The target is a DUF2769 domain-containing protein, with the sequence: MGRDSSTKEKGSVTHGNKNITSEKCTDFTVPYVGENISRCKCPECPVQADSPCAQDKIKSSREAMEYMPAGDIPYPEYIPGVYCAKGKSQCKDLNFDRQCICDSCDVWKEYGLKDADPNNHFCQHGRAT

The starting binder is a nanobody (VHH), with the sequence: EVQLVESGGGVVQPGGSLRLSCAASGFLLSKGYNYWYRQAAGIERELIASINYDGTTKYVDSVKGRFTISRDNSENTMYLQMNSLRAEDTGLYYCAAIVLDWRRLDLYIYWGQGTLVTVSS

Structure prediction before any mutation:
């Protein structure tokens, strides 16, 4: 009774599309550019909130990053964020039990990182692949 | 002690020239990014010129061809040569430096006190 007409809709044309299903995006590379640095939510992430290492970097760099033109990009190790692009945080005192907020980040959404590996906690696990 | 000290501001007629200086102490300008900003009354500071650690310079369109940023690393001083000055160039000119602290892997911005440029007939 519950599977009569609705069951037929989900399986009726699946075999034809599988021959061309290579259109799924598999490049999860996030460019390390000023645009993505400015959109990054990592400075607001609870994972970094109780880390003196991360908070010192955020405090010291906040004014600098506000005034830094997009084309003047320091080496990745100086930025307390964009770990999805650059790899693990160098801070040893992050609290990985706290809530990761990648799903509220426009960079994460734009580059489809929901489907990447890792797909969150890049500060712990490294850059998206 | 970290300091940036601007000098060279003054009053000049339209079409005239001024050369601003920004002397740094307590750090090396050549190890980071150096900027000139200006602020007219009632307006937010605007970037006008930059020079980075490899000597690459950039300018906003309103000053291109009239202003030249340069740095003398032996004197730890940067300069802004301003030619063909216009009334709209009047304002408080600030130097700024973003310093890359390699030991802590941090970055900081430092500002000078500003030097006043007045372009009036």
């Amino acid at each position: 009774m519950g599977r009569d007409s609705s069951t037929k809709e989900k399986g009726s044309v699946t075999h034809g599309n599988k021959n061309i299903t290579s259109e799924k995006c598999t490049d999860f590379t996030v460019p390390y550019v000023g645009e993505n640095i400015s959109r990054c939510k990592c400075p607001e992430c609870p994972v970094q909130a109780d880390s003196p290492c991360a908070q010192d970097k955020i405090k010291s760099s906040r004014e600098a990053m506000e005034y830094m033109p997009a084309g003047d990009i320091p080496y990745p190790e100086y930025i307390p964020g964009v770990y999805c692009a650059k790899g693990k945080s160098q801070c040893k005192d992050l609290n990985f039990d706290r809530q990761c907020i990648c799903d509220s980040c426009d960079v994460w959404k734009e580059y489809g990182l929901k489907d990447a590996d890792p797909n969150n906690h890049f500060c712990q696990h490294g850059r998206a692949t | 002690e970290v300091q940036l000290v601007e000098s060279g501001g003054g009053v000049v007629q339209p079409g005239g020239s001024l050369r601003l200086s920004c002397a740094a102490s307590g750090f090396l300008l050549s190890k980071g990014y150096n900027y000139w900003y200006r602020q007219a009354a009632g307006i937010e500071r605007e970037l006008i010129a930059s020079i980075n650690y490899d000597g690459t310079t950039k300018y906003v369109d309103s000053v291109k061809g009239r202003f030249t940023i340069s740095r003398d690393n032996s004197e730890n001083t940067m300069y802004l040569q301003m030619n063909s000055l216009r009334a709209e160039d009047t304002g408080l000119y600030y130097c700024a430096a973003i310093v890359l602290d390699w030991r802590r892997l941090d970055l900081y911005i430092y500002w000078g006190q500003g030097t006043l440029v007045t372009v009036s007939s």

The site comprises a helical stretch of the target from Asp56 to Tyr67, a loop from Met68 to Tyr75, and a helical turn bearing Glu77 and Tyr78. The nanobody's CDR3 lies along the helical parts, CDR1 meets the loop, and framework residues cover target Tyr67 and Pro69. Numbering is sequential along each chain and follows no antibody scheme.

All structures and effects on binding are computed estimates that have not been tested experimentally. Each round mutates the current lead, initially the starting nanobody, and is judged against it.

## Round 1: Y108E

The prediction for Y108E is reduced binding. In CDR3, Tyr108 rests against target Ser60, whereas the glutamate variant cannot be placed reliably on the target. A flexible, charged side chain may be a poor substitute for the ring's broad surface.

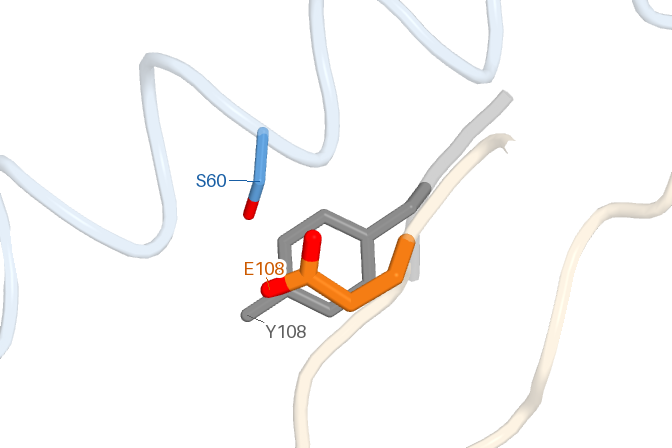
Y108E near target Ser60, with the old side chain in gray, the new one in orange and the target in blue. Each close-up shows one of several predicted models, with close polar atoms joined by dashes; the description keeps to bonds found in a majority of the models.

## Round 2: L100D, D101Y, R104K and I109L

For the variant combining L100D, D101Y, R104K and I109L, binding probably deteriorates. In the lead, Leu100 and, marginally, Asp101 touch target Tyr78, Arg104 makes a backbone hydrogen bond to target Lys57, and Ile109 covers target Glu63, Ala64 and Tyr67. No dependable complex emerges, and the four effects cannot be separated.

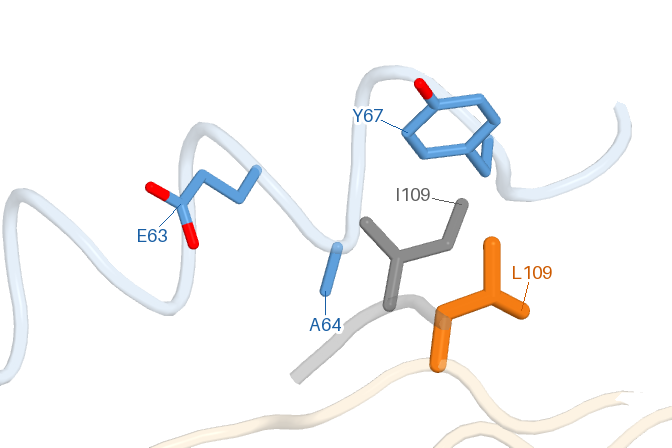
I109L beside target Glu63, Ala64 and Tyr67.

## Round 3: Y33M

There is reason to expect that Y33M weakens binding. Tyr33 in CDR1 lies against target Met68 and Asp72 and hydrogen-bonds to the backbone of Ile73. Methionine offers neither ring nor hydroxyl, and the variant's uncertain placement leaves open which loss matters.

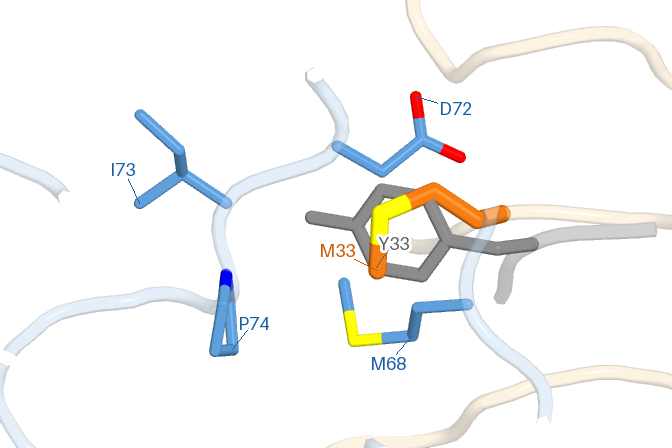
Y33M beside target Met68, Asp72, Ile73 and Pro74.

## Round 4: L105W

According to the prediction, the L105W variant binds worse than the current lead. Leu105 in CDR3 contacts target Glu77 and Tyr78 and makes a backbone hydrogen bond to Lys57. With tryptophan the binding mode is unresolved, perhaps because the indole is too bulky.

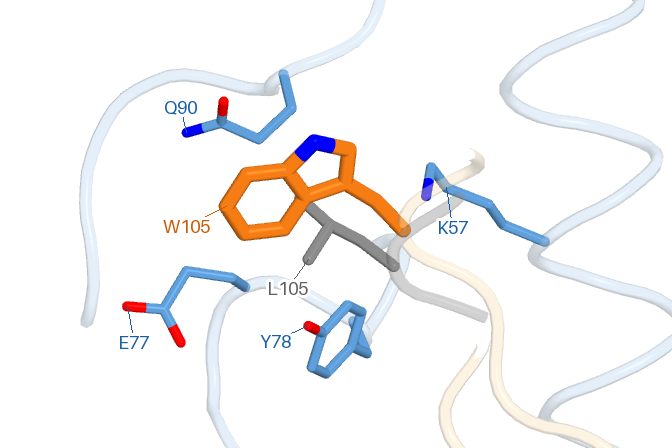
L105W among target Lys57, Glu77, Tyr78 and Gln90.

## Round 5: L105N

Incorporating L105N is expected to reduce affinity. Asparagine is near leucine in size but polar, and again no clear complex forms in the model. Together, the two substitutions suggest that target Glu77 and Tyr78 favor a moderately sized hydrophobic neighbor.

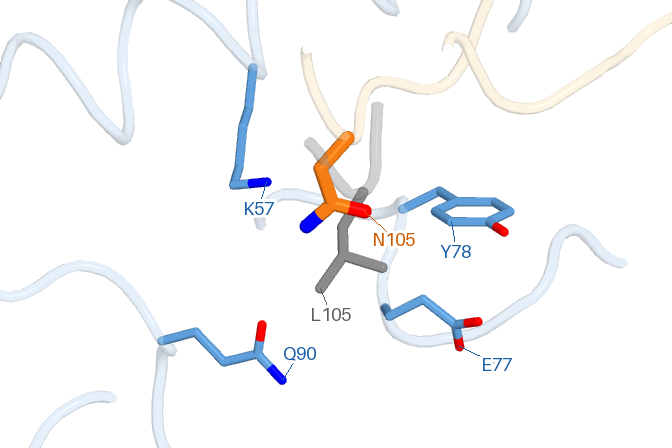
L105N among target Lys57, Glu77, Tyr78 and Gln90.

## Round 6: D106W

In a word, the forecast for D106W is worse. Asp106 in CDR3 forms a salt bridge with target Lys57. Tryptophan removes the charge and adds considerable bulk, and without a trustworthy model of the variant these effects cannot be told apart.

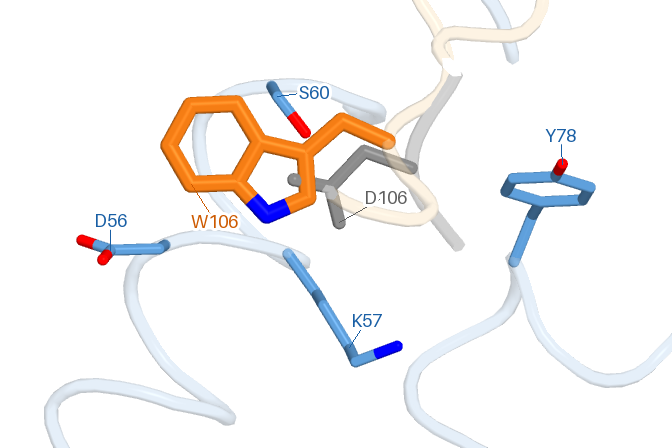
D106W near target Asp56, Lys57, Ser60 and Tyr78.

## Round 7: Y108L

The prediction for Y108L is weaker binding. Like glutamate, leucine leaves the nanobody without a well-defined position. Hydrophobicity alone therefore seems insufficient against target Ser60, where tyrosine's shape or hydroxyl may matter.

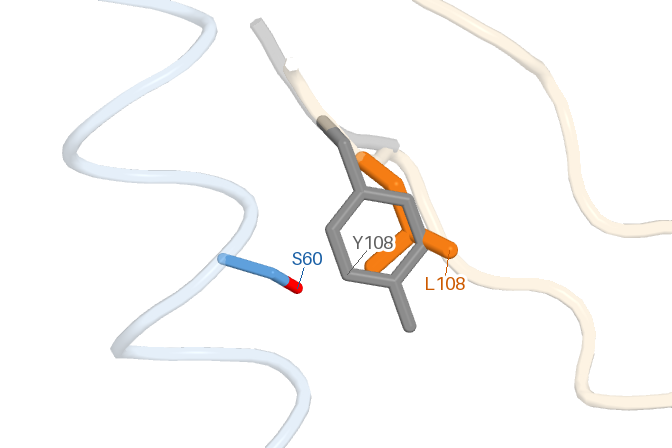
Y108L beside target Ser60.

## Round 8: Y33F, Y53R, I98L and D101E

With Y33F, Y53R, I98L and D101E together, binding probably worsens. In the lead, Tyr33 and Ile98 both touch target Met68, Ile98 also reaches target Ala64, and Tyr53 and Asp101 make little or no contact. The variant's geometry is too uncertain to implicate any one mutation.

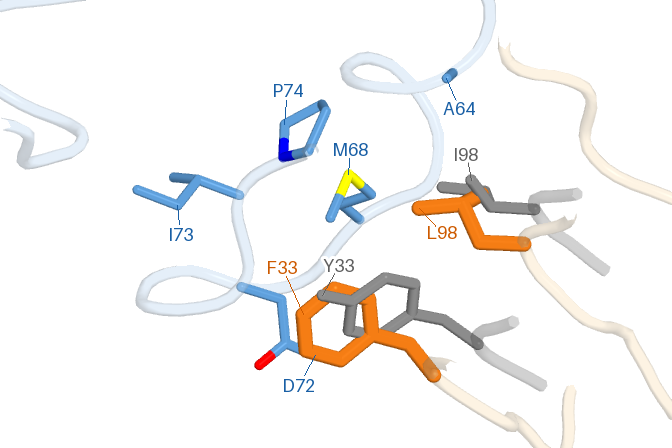
Y33F and I98L with target Ala64, Met68, Asp72, Ile73 and Pro74.

## Round 9: L107I

There is reason to expect that L107I strengthens binding, and the variant becomes the current lead. Ile107 in CDR3 keeps leucine's contacts with target Ser61, Pro74 and Tyr78, adding contact with Ala64 and a backbone hydrogen bond to Ser60. CDR3 may settle more closely against the helix, outweighing the lost hydrogen bond between framework Trp111 and target Glu63.

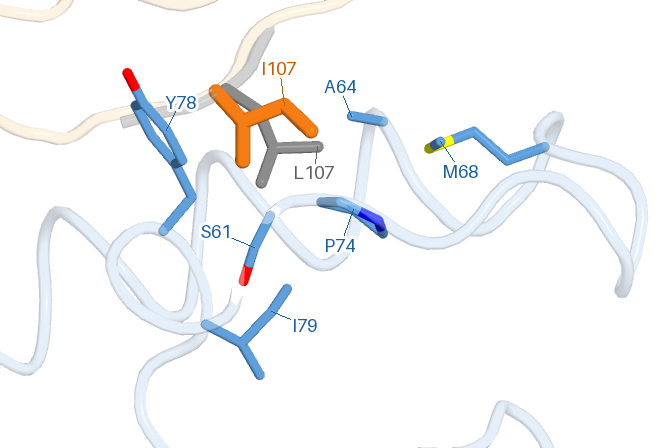
L107I among target Ser61, Ala64, Met68, Pro74, Tyr78 and Ile79.

## Round 10: Y33F

According to the prediction, the Y33F variant binds better than the current lead, which it replaces. Phe33 loses the hydrogen bond to target Ile73 but stays against Met68 and Asp72. Given the methionine result, the ring appears to be the useful feature, while the hydroxyl may not repay the cost of shedding its water.

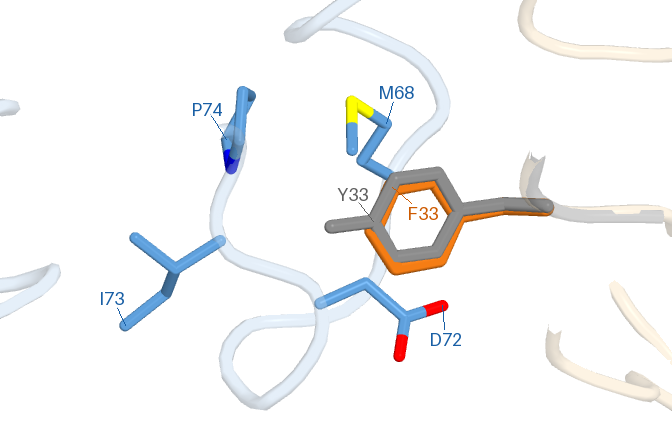
Y33F beside target Met68, Asp72, Ile73 and Pro74.

## Round 11: D106I

Incorporating D106I is expected to raise affinity, and it is carried forward. Ile106 trades the salt bridge to target Lys57 for packing against Asp56, Lys57 and Ser60. Elsewhere, Phe33 reaches target Ile73, Ile107 gains a backbone-to-backbone hydrogen bond with target Ser61, and Trp111 recovers its bond to target Glu63. The charge thus appears dispensable, and tryptophan's earlier difficulty may have been its size or shape.

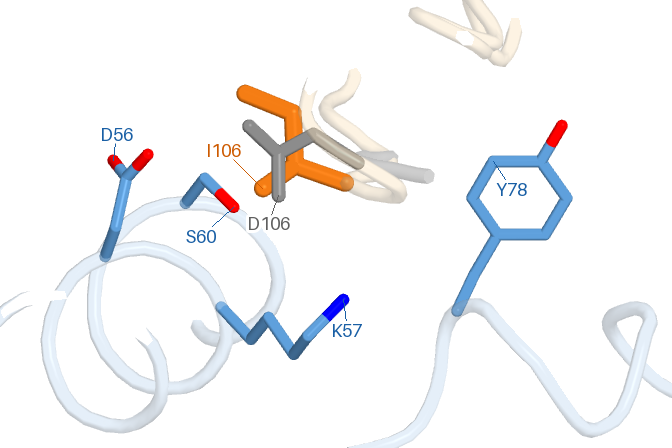
D106I near target Asp56, Lys57, Ser60 and Tyr78.

## Round 12: L100H

In a word, the predicted effect of L100H is neutral, so the lead is unchanged. Histidine, like leucine, lies against target Tyr75 and Tyr78, suggesting some tolerance at this CDR3 position. Binder Ile98 and Ile109 lose contact with target Ala64 and Glu63, respectively, and Ile107 loses its backbone bond to target Ser61, all without evident net cost.

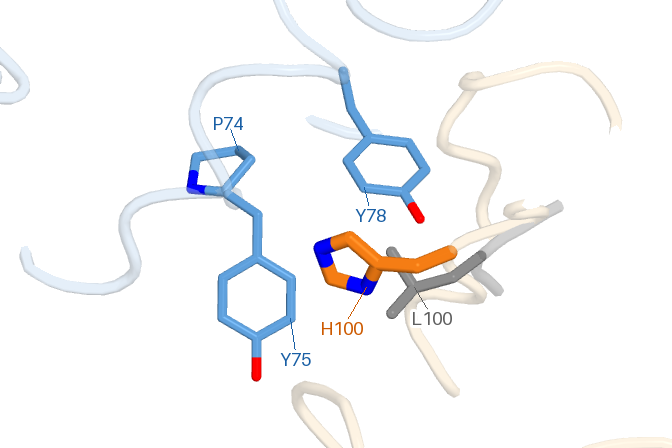
L100H beside target Pro74, Tyr75 and Tyr78.

## Round 13: I109L

The prediction for I109L alone is reduced binding. Leu109 keeps the contacts with target Glu63 and Ala64 and adds Tyr67. However, binder Tyr35 loses contact with target Met68, and the backbone bond between Ile107 and target Ser61 disappears. The altered branching may gain local contact at the expense of the wider fit.

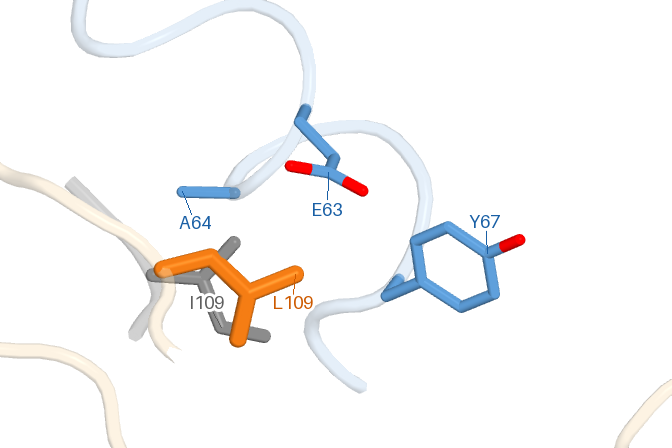
I109L against target Glu63, Ala64 and Tyr67.

## Round 14: D101V

For the D101V variant, predicted binding deteriorates sharply. Asp101 only grazes target Tyr78, and the variant has no reliable placement, so the contacts do not explain the loss. The aspartate may help maintain the conformation of CDR3.

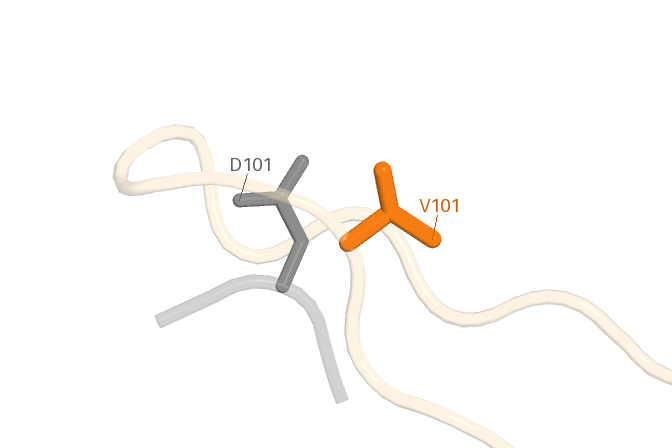
D101V, with no target residue close enough to be drawn.

## Round 15: Y53F, K58S, R104Y and I107V

There is reason to expect that Y53F, K58S, R104Y and I107V together make binding far weaker. In the lead, Tyr53 and Lys58 of CDR2 merely brush the target loop, Arg104 forms a salt bridge with target Asp56, and Ile107 sits among target Ser61, Pro74 and Tyr78. Losing the bridge or shortening residue 107 could be costly, but the complex is poorly defined and neither cause is isolated.

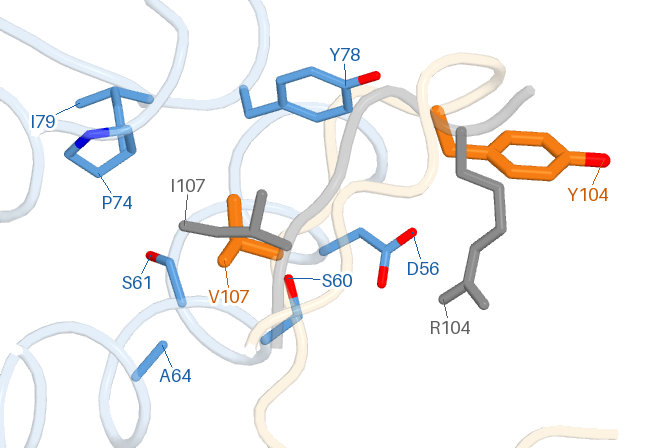
I107V and R104Y laid onto the earlier design's pose, near target Asp56, Ser60, Ser61, Pro74 and Tyr78.

## Round 16: Y35N, L100W, L105F and I107F

According to the prediction, the variant with Y35N, L100W, L105F and I107F binds far worse than the current lead. Tyr35 in CDR1 contacts target Met68 and Pro69 and hydrogen-bonds to Asp72, while the three aliphatic residues all meet target Tyr78. Shrinking the first and enlarging the others could remove an anchor and crowd the site, although no credible complex is available to show this.

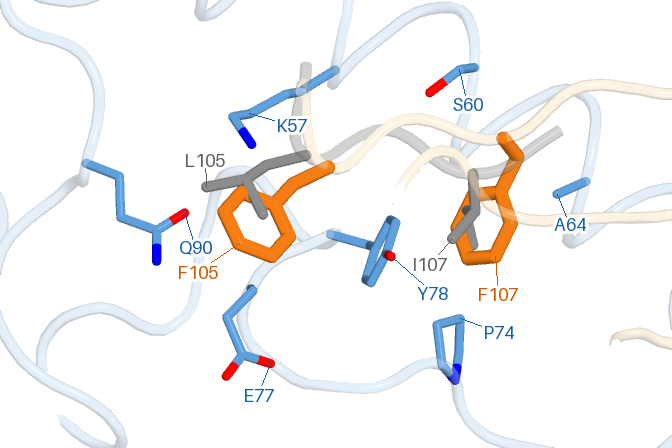
I107F and L105F near target Lys57, Ser60, Pro74, Glu77 and Tyr78.

## Round 17: T56I, K58R, W102T and I107L

Incorporating T56I, K58R, W102T and I107L is expected to increase affinity, and all four are kept. Where Lys58 only skims target Gly71 and Asp72, Arg58 forms a salt bridge with Asp72. Binder residue 56 still has no steady contact, and residue 102 remains marginal to target Tyr78. The restored Leu107 retains isoleucine's packing and backbone bonds, while Ile98 loses contact with target Ala64. The new bridge is a plausible contributor, but no variant tests it alone.

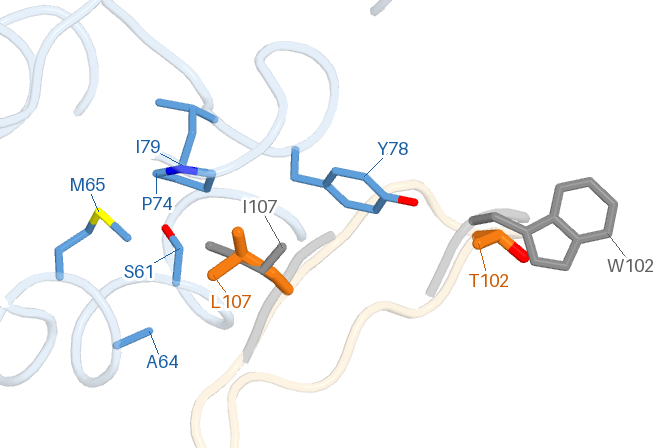
I107L and W102T with target Ser61, Ala64, Met65, Pro74, Tyr78 and Ile79.

## The resulting interface

The round 17 variant is the best design overall and is predicted to bind far better than the starting nanobody. It carries Y33F, T56I, K58R, W102T and D106I, giving the sequence: EVQLVESGGGVVQPGGSLRLSCAASGFLLSKGFNYWYRQAAGIERELIASINYDGITRYVDSVKGRFTISRDNSENTMYLQMNSLRAEDTGLYYCAAIVLDTRRLILYIYWGQGTLVTVSS

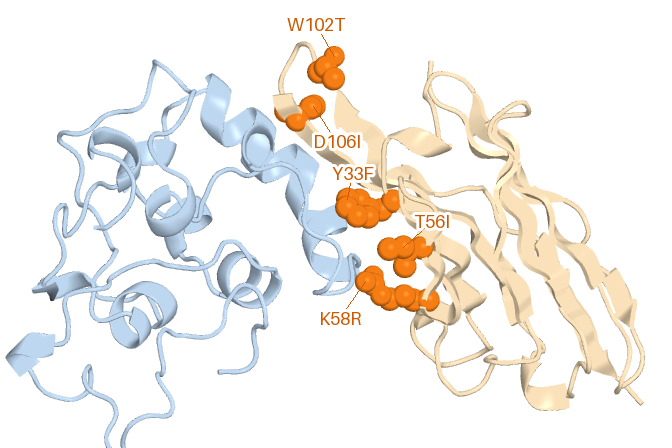
The final complex, with the target in pale blue, the binder in pale orange and side chains that differ from the start as orange spheres.

Along the target's helical surfaces, the predictions favor medium-sized aliphatic side chains in CDR3: leucine at 105, isoleucine at 106 and 109, and isoleucine or leucine at 107, with backbone hydrogen bonds to target Ser60 and Ser61. Position 108 favors tyrosine, and 100 accepts leucine or histidine. Against the target loop, they favor phenylalanine at 33, accompanied by Tyr35 and Ile98, while framework Tyr37, Leu47 and Trp111 cover target Tyr67 and Pro69. Binder Arg58 and Arg104 pair with target Asp72 and Asp56, respectively, although their individual value is untested.

The predictions argue against tryptophan at binder positions 105 and 106, asparagine at 105, leucine at 109, and removal of the ring at 33 or 108. They also favor keeping Asp101, despite its slight contact with the target.